The target is an HTH DtxR-type domain-containing protein from Candidatus Hadarchaeia, and the sequence shown may be only one domain of it.

Target sequence: MVKVTVTENEARYLKLIYRKQVEDGSLVGTTDLAKWLRVRPATATEVIQNLSRKNMLKYRPYHGVELTGKGIREARKLLRKHRILERLFFDFLKYDVRRSCAEASKIDYHASMDFINDICRAYGHPDQCPCQKTIFSDPLCEKRR

Starting binder, a helical miniprotein: GDERAERIDNFLRRFMRVLGFSEEEIEEKARELRELYEAAGGDADAMAKNLIVMMIEAQEIKEERNQ

Computed backbone of the complex, before any changes:
């Protein structure tokens, strides 16, 4: 099987879909995504089709989008990176919650999981970001007693 | 006291220990961070930004050592 990598723009969609569908329990349509991400509907549809080809989600015109198990796992990795960075920015740069989220969004895709795991271990494995959302675990980041 | 500066210093040291740097390497980098802090007139915001830069540099060195 060909190894599949999401682009940075696709990662923005996966994180948003996970937050809305899994954490908030909402149905997610392409029109909603286009509106929230401030793109044309055709652009959102193209990204959703690419993610569907990568087996990250299933798309049906009248049922919206639904993350696959692979999509959920990928979104959780992306959100782990995001939420660890939020914690770092909030705690050390003294950004408020909104700014911590905005700045983390600019760089989270580019941060390696190894780097994120090193930060997590230095913190002692925090459970929540400053916004009180879950920091998902990584099997390679052992918790200490 | 400079409690924020102390927390920044402690975090740098913990992070470098996680990465496997020697105490000599950690002390050298921590000294550099403190020197920058004092040269900036005790600016803890600048110190925090320098913490981020030093963490990136340390991670890059760790990755090179693992190749």

The target's site is mostly helical. Leu88, Phe92, Phe115, Ile119, Ala122 and Tyr123 form a largely nonpolar surface, accompanied by the charged Lys94, Asp114, Asp118 and Arg121. The binder presents its first and third helices to it. All structures and outcomes here are computed, so statements about binding are predictions rather than measurements. Each trial alters the parent, meaning the best design so far.

## Trial 1: Arg7

With phenylalanine in place of the binder's Arg7, the design ranks lower than the parent. This first-helix arginine only grazes the target's Phe92. A ring might seem a natural partner there, but the variant cannot be placed reliably, leaving the cause unclear.

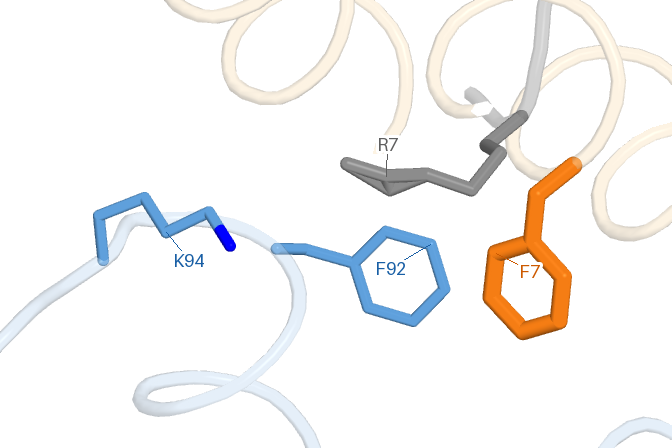
Phenylalanine replaces Arg7 near Phe92 and Lys94, with the old side chain gray, the new one orange and target residues blue. Only one of the repeated predictions is pictured each time, with dashes for its possible hydrogen bonds; only those that persist from model to model count as bonds in the text.

## Trial 2: Leu36 and Ile56

Glutamate in place of Leu36, with leucine in place of Ile56, leaves the ranking essentially unchanged. Position 36, on the second helix, makes no lasting target contact either way. On the third helix, leucine brushes the target's Phe115 just as isoleucine does. Neither replacement is kept.

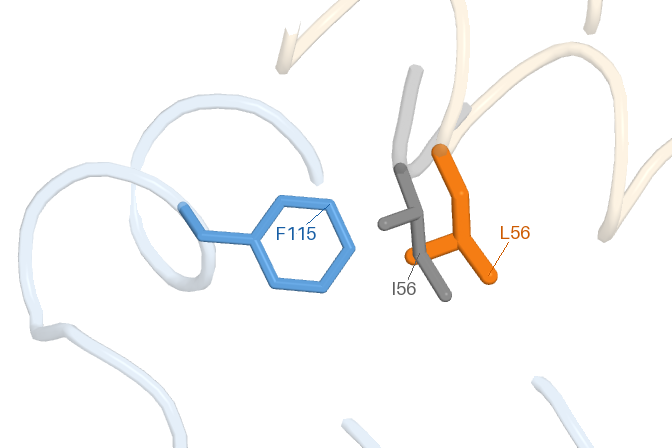
Leucine replaces Ile56 near the target's Phe115.

## Trial 3: Leu51

Glutamate in place of Leu51 is predicted to destabilize the complex greatly. The third-helix leucine rests against the target's Phe92, and the variant has no dependable pose. Burying a carboxylate against a nonpolar ring probably costs too much.

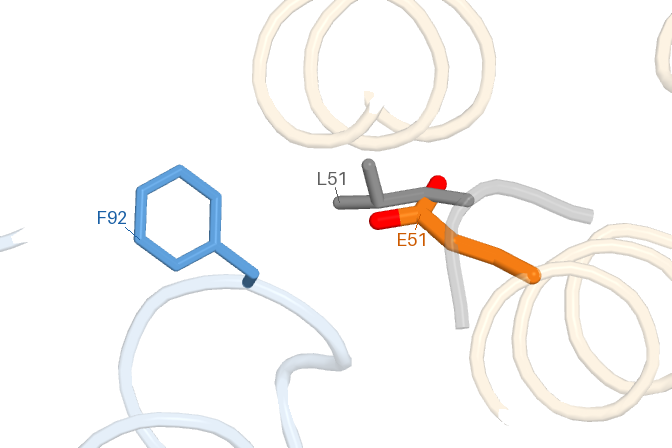
Glutamate replaces Leu51 beside the target's Phe92.

## Trial 4: Ile56 and Gln59

Leucine in place of Ile56 and histidine in place of Gln59 together rank far higher. Leu56 now sits firmly against the target's Phe115. His59 retains glutamine's contact with that ring and its hydrogen bond to the target's Asp118, and adds one to Asp114.

Histidine plausibly suits this spot because its flat, polar ring can meet aromatic and acidic neighbors alike. Leu56 brought no gain in trial 2, which hints at histidine's importance, but neither replacement is tested alone. Both pass into the new parent.

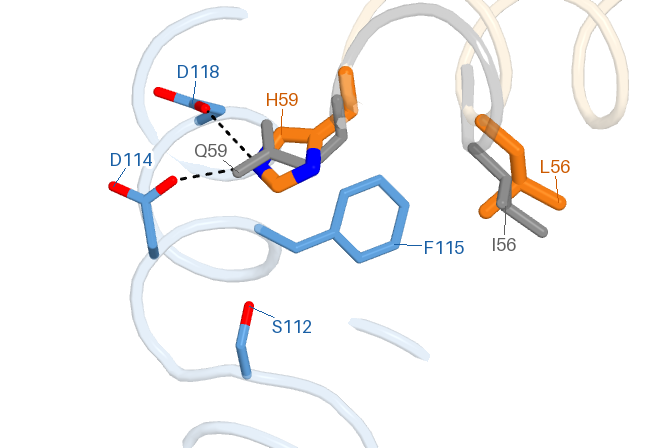
Histidine replaces Gln59 and leucine replaces Ile56, near the target's Ser112, Asp114, Phe115 and Asp118.

## Trial 5: Leu51

The design ranks far lower with glycine in place of Leu51. Glycine has no side chain to cover the target's Phe92, tends to loosen helices, and here leaves the binding mode uncertain. Together with the glutamate result, this suggests a need for nonpolar bulk.

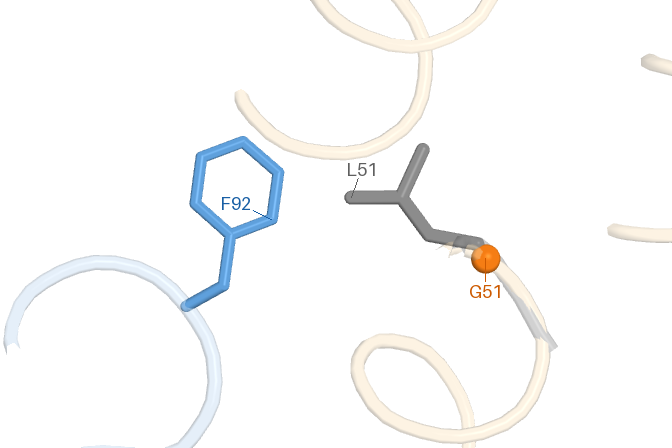
Glycine replaces Leu51 beside the target's Phe92.

## Trial 6: Phe15 and Met55

Arginine in place of Phe15, combined with tyrosine in place of Met55, ranks much lower. In the parent, Phe15 lies among the target's Phe115, Asp118, Ile119 and Ala122, while Met55 meets Leu88 and Ile119. No convincing pose emerges for the variant. A buried charge or a crowding ring could each be responsible.

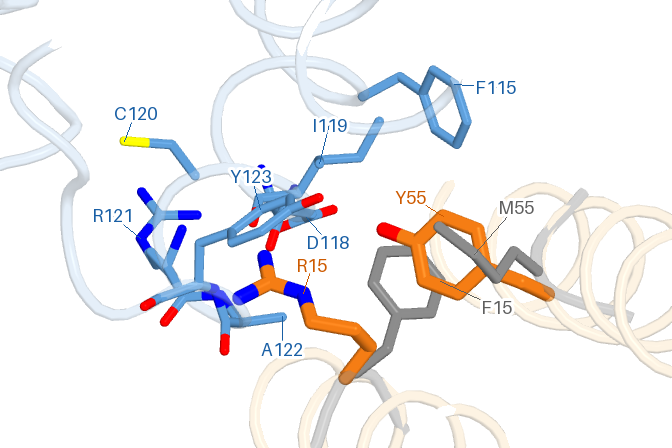
Arginine replaces Phe15 and tyrosine replaces Met55, overlaid on the earlier design's pose beside target residues including Phe115, Asp118, Ile119 and Ala122.

## Trial 7: Arg4 and Lys62

A large predicted destabilization follows from leucine in place of Arg4 and aspartate in place of Lys62. Leucine still touches the target's Lys94 but cannot supply arginine's hydrogen bond to the Phe92 backbone. Aspartate trades lysine's salt bridges with the target's Asp114 and Asp118 for likely repulsion from Asp118.

A new salt bridge from Asp62 to the target's Arg145, and a hydrogen bond from the binder's Arg7 to the target's Asp91 backbone, apparently do not compensate. Either replacement could explain the drop.

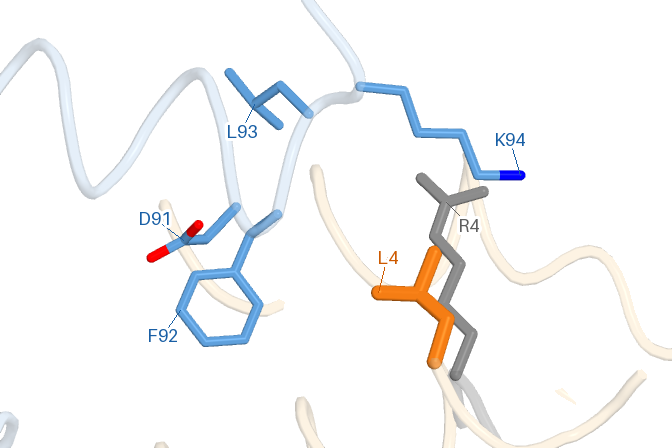
Leucine replaces Arg4 near the target's Asp91, Phe92, Leu93 and Lys94.

## Trial 8: Arg7

Tyrosine in place of Arg7 ranks far below the parent. It removes a positive charge near the target's Lys94 and lies against Phe92, as the binder's Ala48 now does too. The binder's Arg4, however, comes close to the like charge of Lys94. These contacts do not clearly explain the loss, but both aromatic replacements here fare worse than arginine.

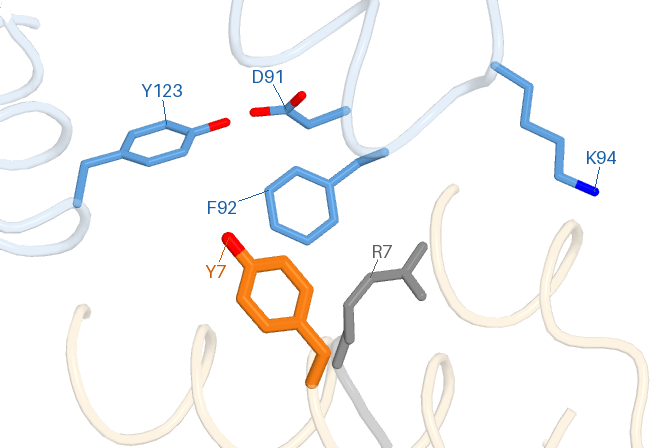
Tyrosine replaces Arg7 near the target's Asp91, Phe92, Lys94 and Tyr123.

## Trial 9: Arg4

Histidine in place of Arg4 ranks about level with the parent. It preserves the hydrogen bond to the target's Phe92 backbone and the contact with Lys94, and also leans against Phe92. The binder's Arg7 gains a hydrogen bond to the target's Asp91 backbone. Preserving the original interactions may be what counts, since the extras bring no gain. Arg4 stays.

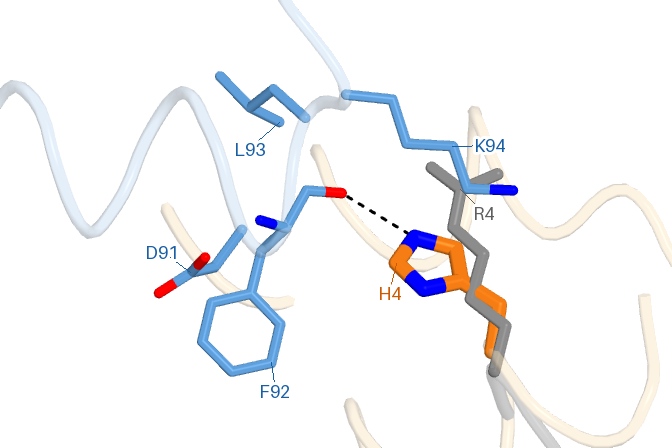
Histidine replaces Arg4 near the target's Asp91, Phe92, Leu93 and Lys94.

## Trial 10: Arg14

Putting tyrosine in place of Arg14 is predicted to destabilize the complex severely. From the first helix, arginine donates a hydrogen bond to the backbone of the target's Ala122. The stiffer tyrosine may be unable to reproduce it, though the variant's placement is too uncertain to tell.

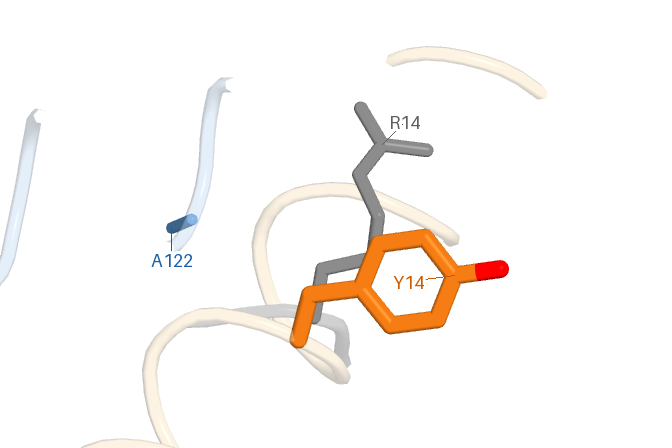
Tyrosine replaces Arg14 near the target's Ala122.

## Trial 11: Phe11

With arginine in place of Phe11, the design ranks far lower. The first-helix phenylalanine nestles among the target's Leu88, Phe92, Ala122 and Tyr123. This largely nonpolar pocket probably accommodates a charge poorly, and the variant finds no reliable fit.

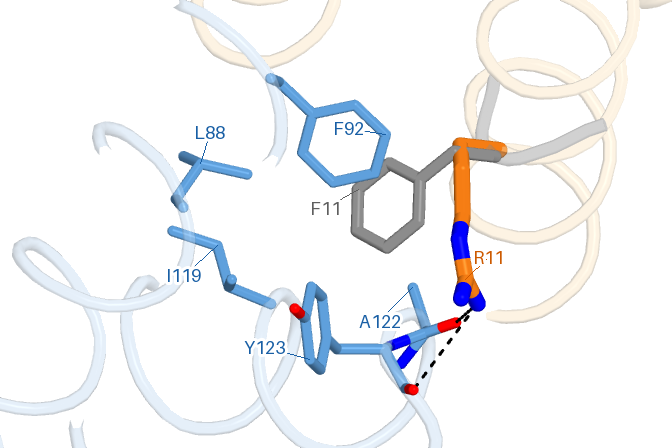
Arginine replaces Phe11 among the target's Leu88, Phe92, Ile119, Ala122 and Tyr123.

## Trial 12: Arg4 and Leu19

Lysine in place of Arg4 and tyrosine in place of Leu19 rank much lower as a pair. The parent's Arg4 bonds to the target's Phe92 backbone, while Leu19 lies against Asp118. Lysine is shorter than arginine and tyrosine bulkier than leucine, but the variant's pose is uncertain and their effects cannot be separated.

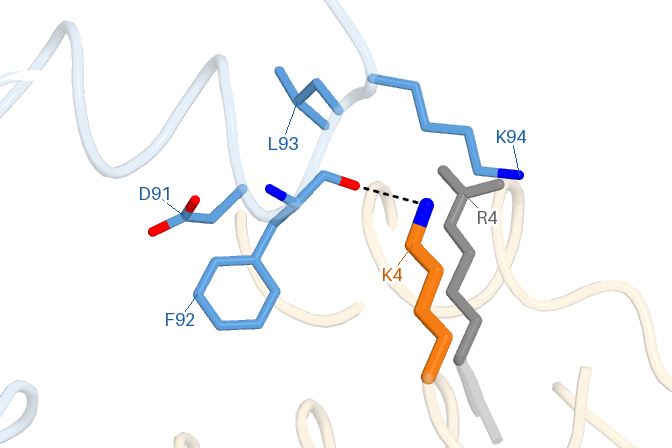
Lysine replaces Arg4 near the target's Asp91, Phe92, Leu93 and Lys94.

## Trial 13: Ala48 and His59

Tryptophan in place of both Ala48 and His59 is predicted to be strongly destabilizing. Ala48 only skims the target's Phe92 and Leu93, whereas His59 fits against Phe115 and bonds to Asp114 and Asp118. Either large ring might crowd the third helix away from the target, although no trustworthy pose is available to show it.

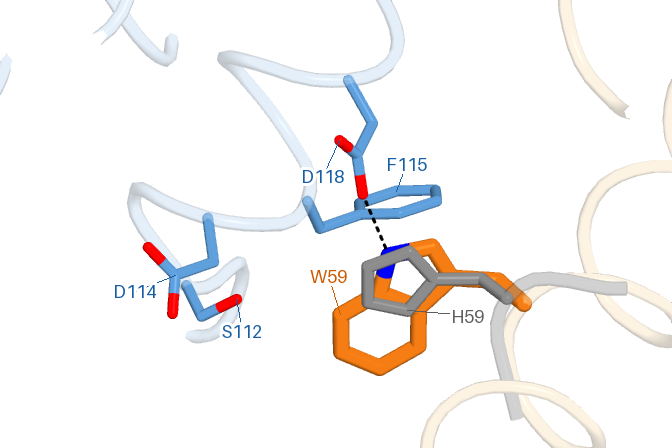
Tryptophan replaces His59 near the target's Ser112, Asp114, Phe115 and Asp118.

## Trial 14: Phe11

Tyrosine in place of Phe11 ranks far lower. The ring keeps the same neighbors and gains a hydrogen bond to the target's Ile119 backbone. Elsewhere, the binder's His59 loses its bond to Asp118, and Lys62 approaches the target's positively charged Arg144. Burying the hydroxyl may cost more than its bond returns, consistent with a pocket that disfavors polar groups.

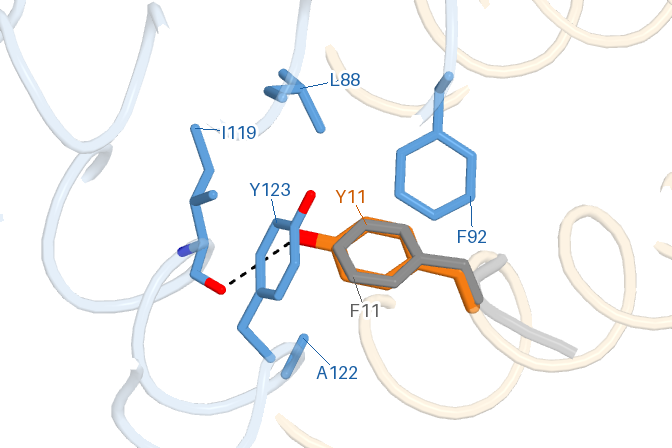
Tyrosine replaces Phe11 among the target's Leu88, Phe92, Ile119, Ala122 and Tyr123.

## Trial 15: Leu19

Valine in place of Leu19 ranks higher. It touches the target's Asp118 as leucine does, while the binder's His59 settles against Asp114 and gives up its hydrogen bond to Asp118. A smaller side chain may let the helices seat more comfortably, though the contacts do not establish this. Val19 is carried into the new parent.

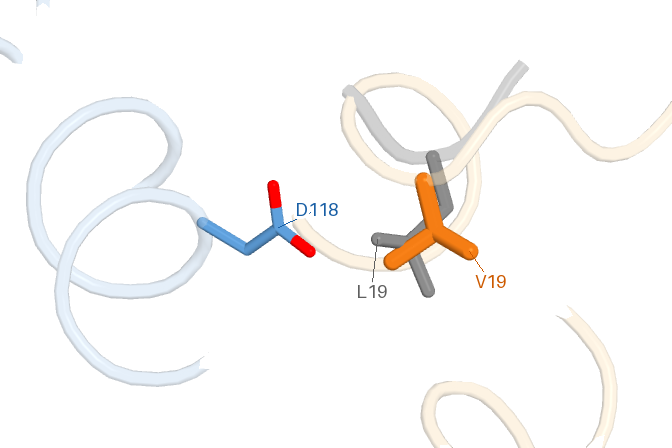
Valine replaces Leu19 beside the target's Asp118.

## Trial 16: Arg4

On its own, lysine in place of Arg4 is predicted to destabilize the complex greatly. The hydrogen bond to the target's Phe92 backbone disappears, and the new amine sits near the like charge of Lys94. The binder's Asp45 gains a salt bridge to Lys94, Ala48 meets Phe92, and Arg7 no longer crowds Lys94, yet these shifts do not rescue it.

The backbone bond seems to matter more than positive charge: histidine retains it, whereas leucine and lysine lose it. Lysine alone might therefore account for trial 12.

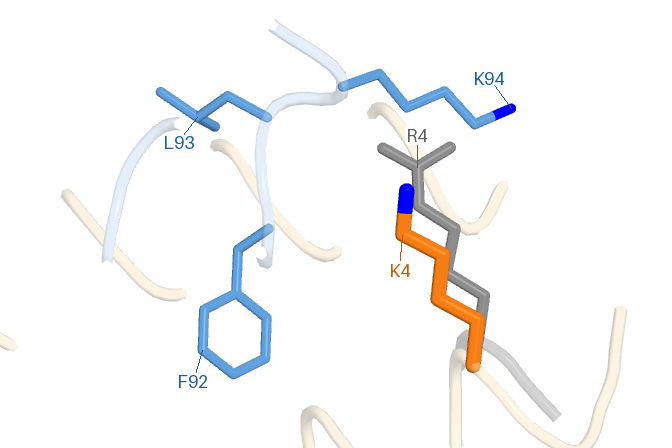
Lysine replaces Arg4 near the target's Phe92, Leu93 and Lys94.

## Trial 17: Phe11

The design ranks far lower with glutamine in place of Phe11. The ring that meets the target's Leu88, Phe92, Ala122 and Tyr123 is gone, and the pose becomes uncertain. Like arginine and tyrosine, glutamine brings a polar group to a pocket that appears to prefer pure hydrocarbon.

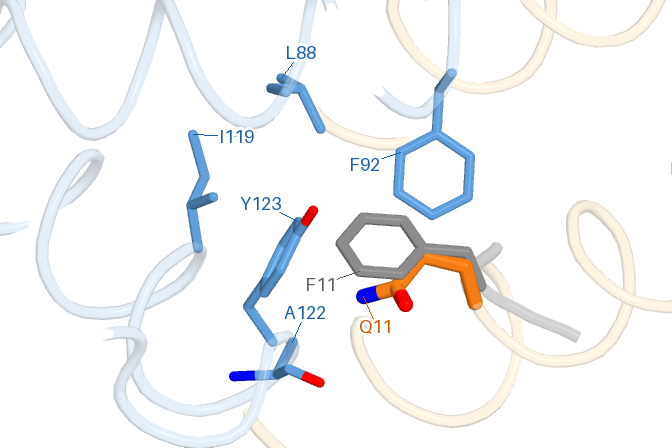
Glutamine replaces Phe11 among the target's Leu88, Phe92, Ile119, Ala122 and Tyr123.

## The resulting design

The best design comes from trial 15 and carries Val19, Leu56 and His59. It ranks far higher than the starting binder, and its interface is modelled with confidence.

Final sequence: GDERAERIDNFLRRFMRVVGFSEEEIEEKARELRELYEAAGGDADAMAKNLIVMMLEAHEIKEERNQ

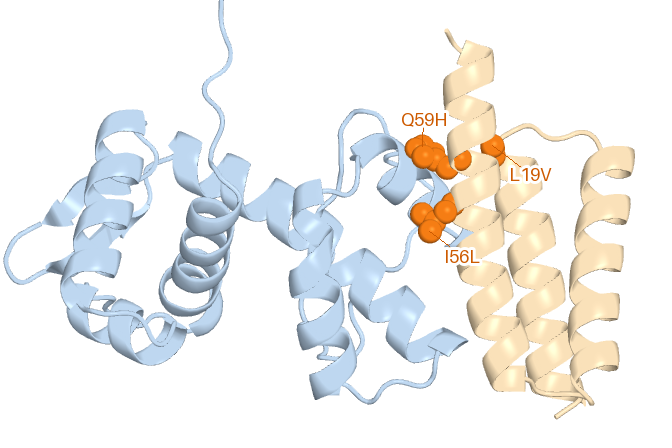
The whole final complex, with the target pale blue, the binder pale orange and side chains that differ from the start as orange spheres.

The predictions favor nonpolar side chains over the target's nonpolar surface: the binder's Phe11 in the pocket by Leu88 and Tyr123, and Leu51 against Phe92. Phe15 and Met55 appear to complete this core, though they are tested only together. Near the target's Asp114, Phe115 and Asp118, the favored arrangement is a compact Val19, the Leu56 and His59 pair, and a positive Lys62.

At the edges, the predictions favor hydrogen bond donors that reach the target's backbone: arginine or histidine at binder position 4 for Phe92, and arginine at 14 for Ala122. They disfavor polar groups at 11, glutamate or glycine at 51, lysine at 4, and the aromatic replacements tried at 7 and 14. Evidence from paired replacements also cautions against an acid at 62 and bulky rings along the third helix.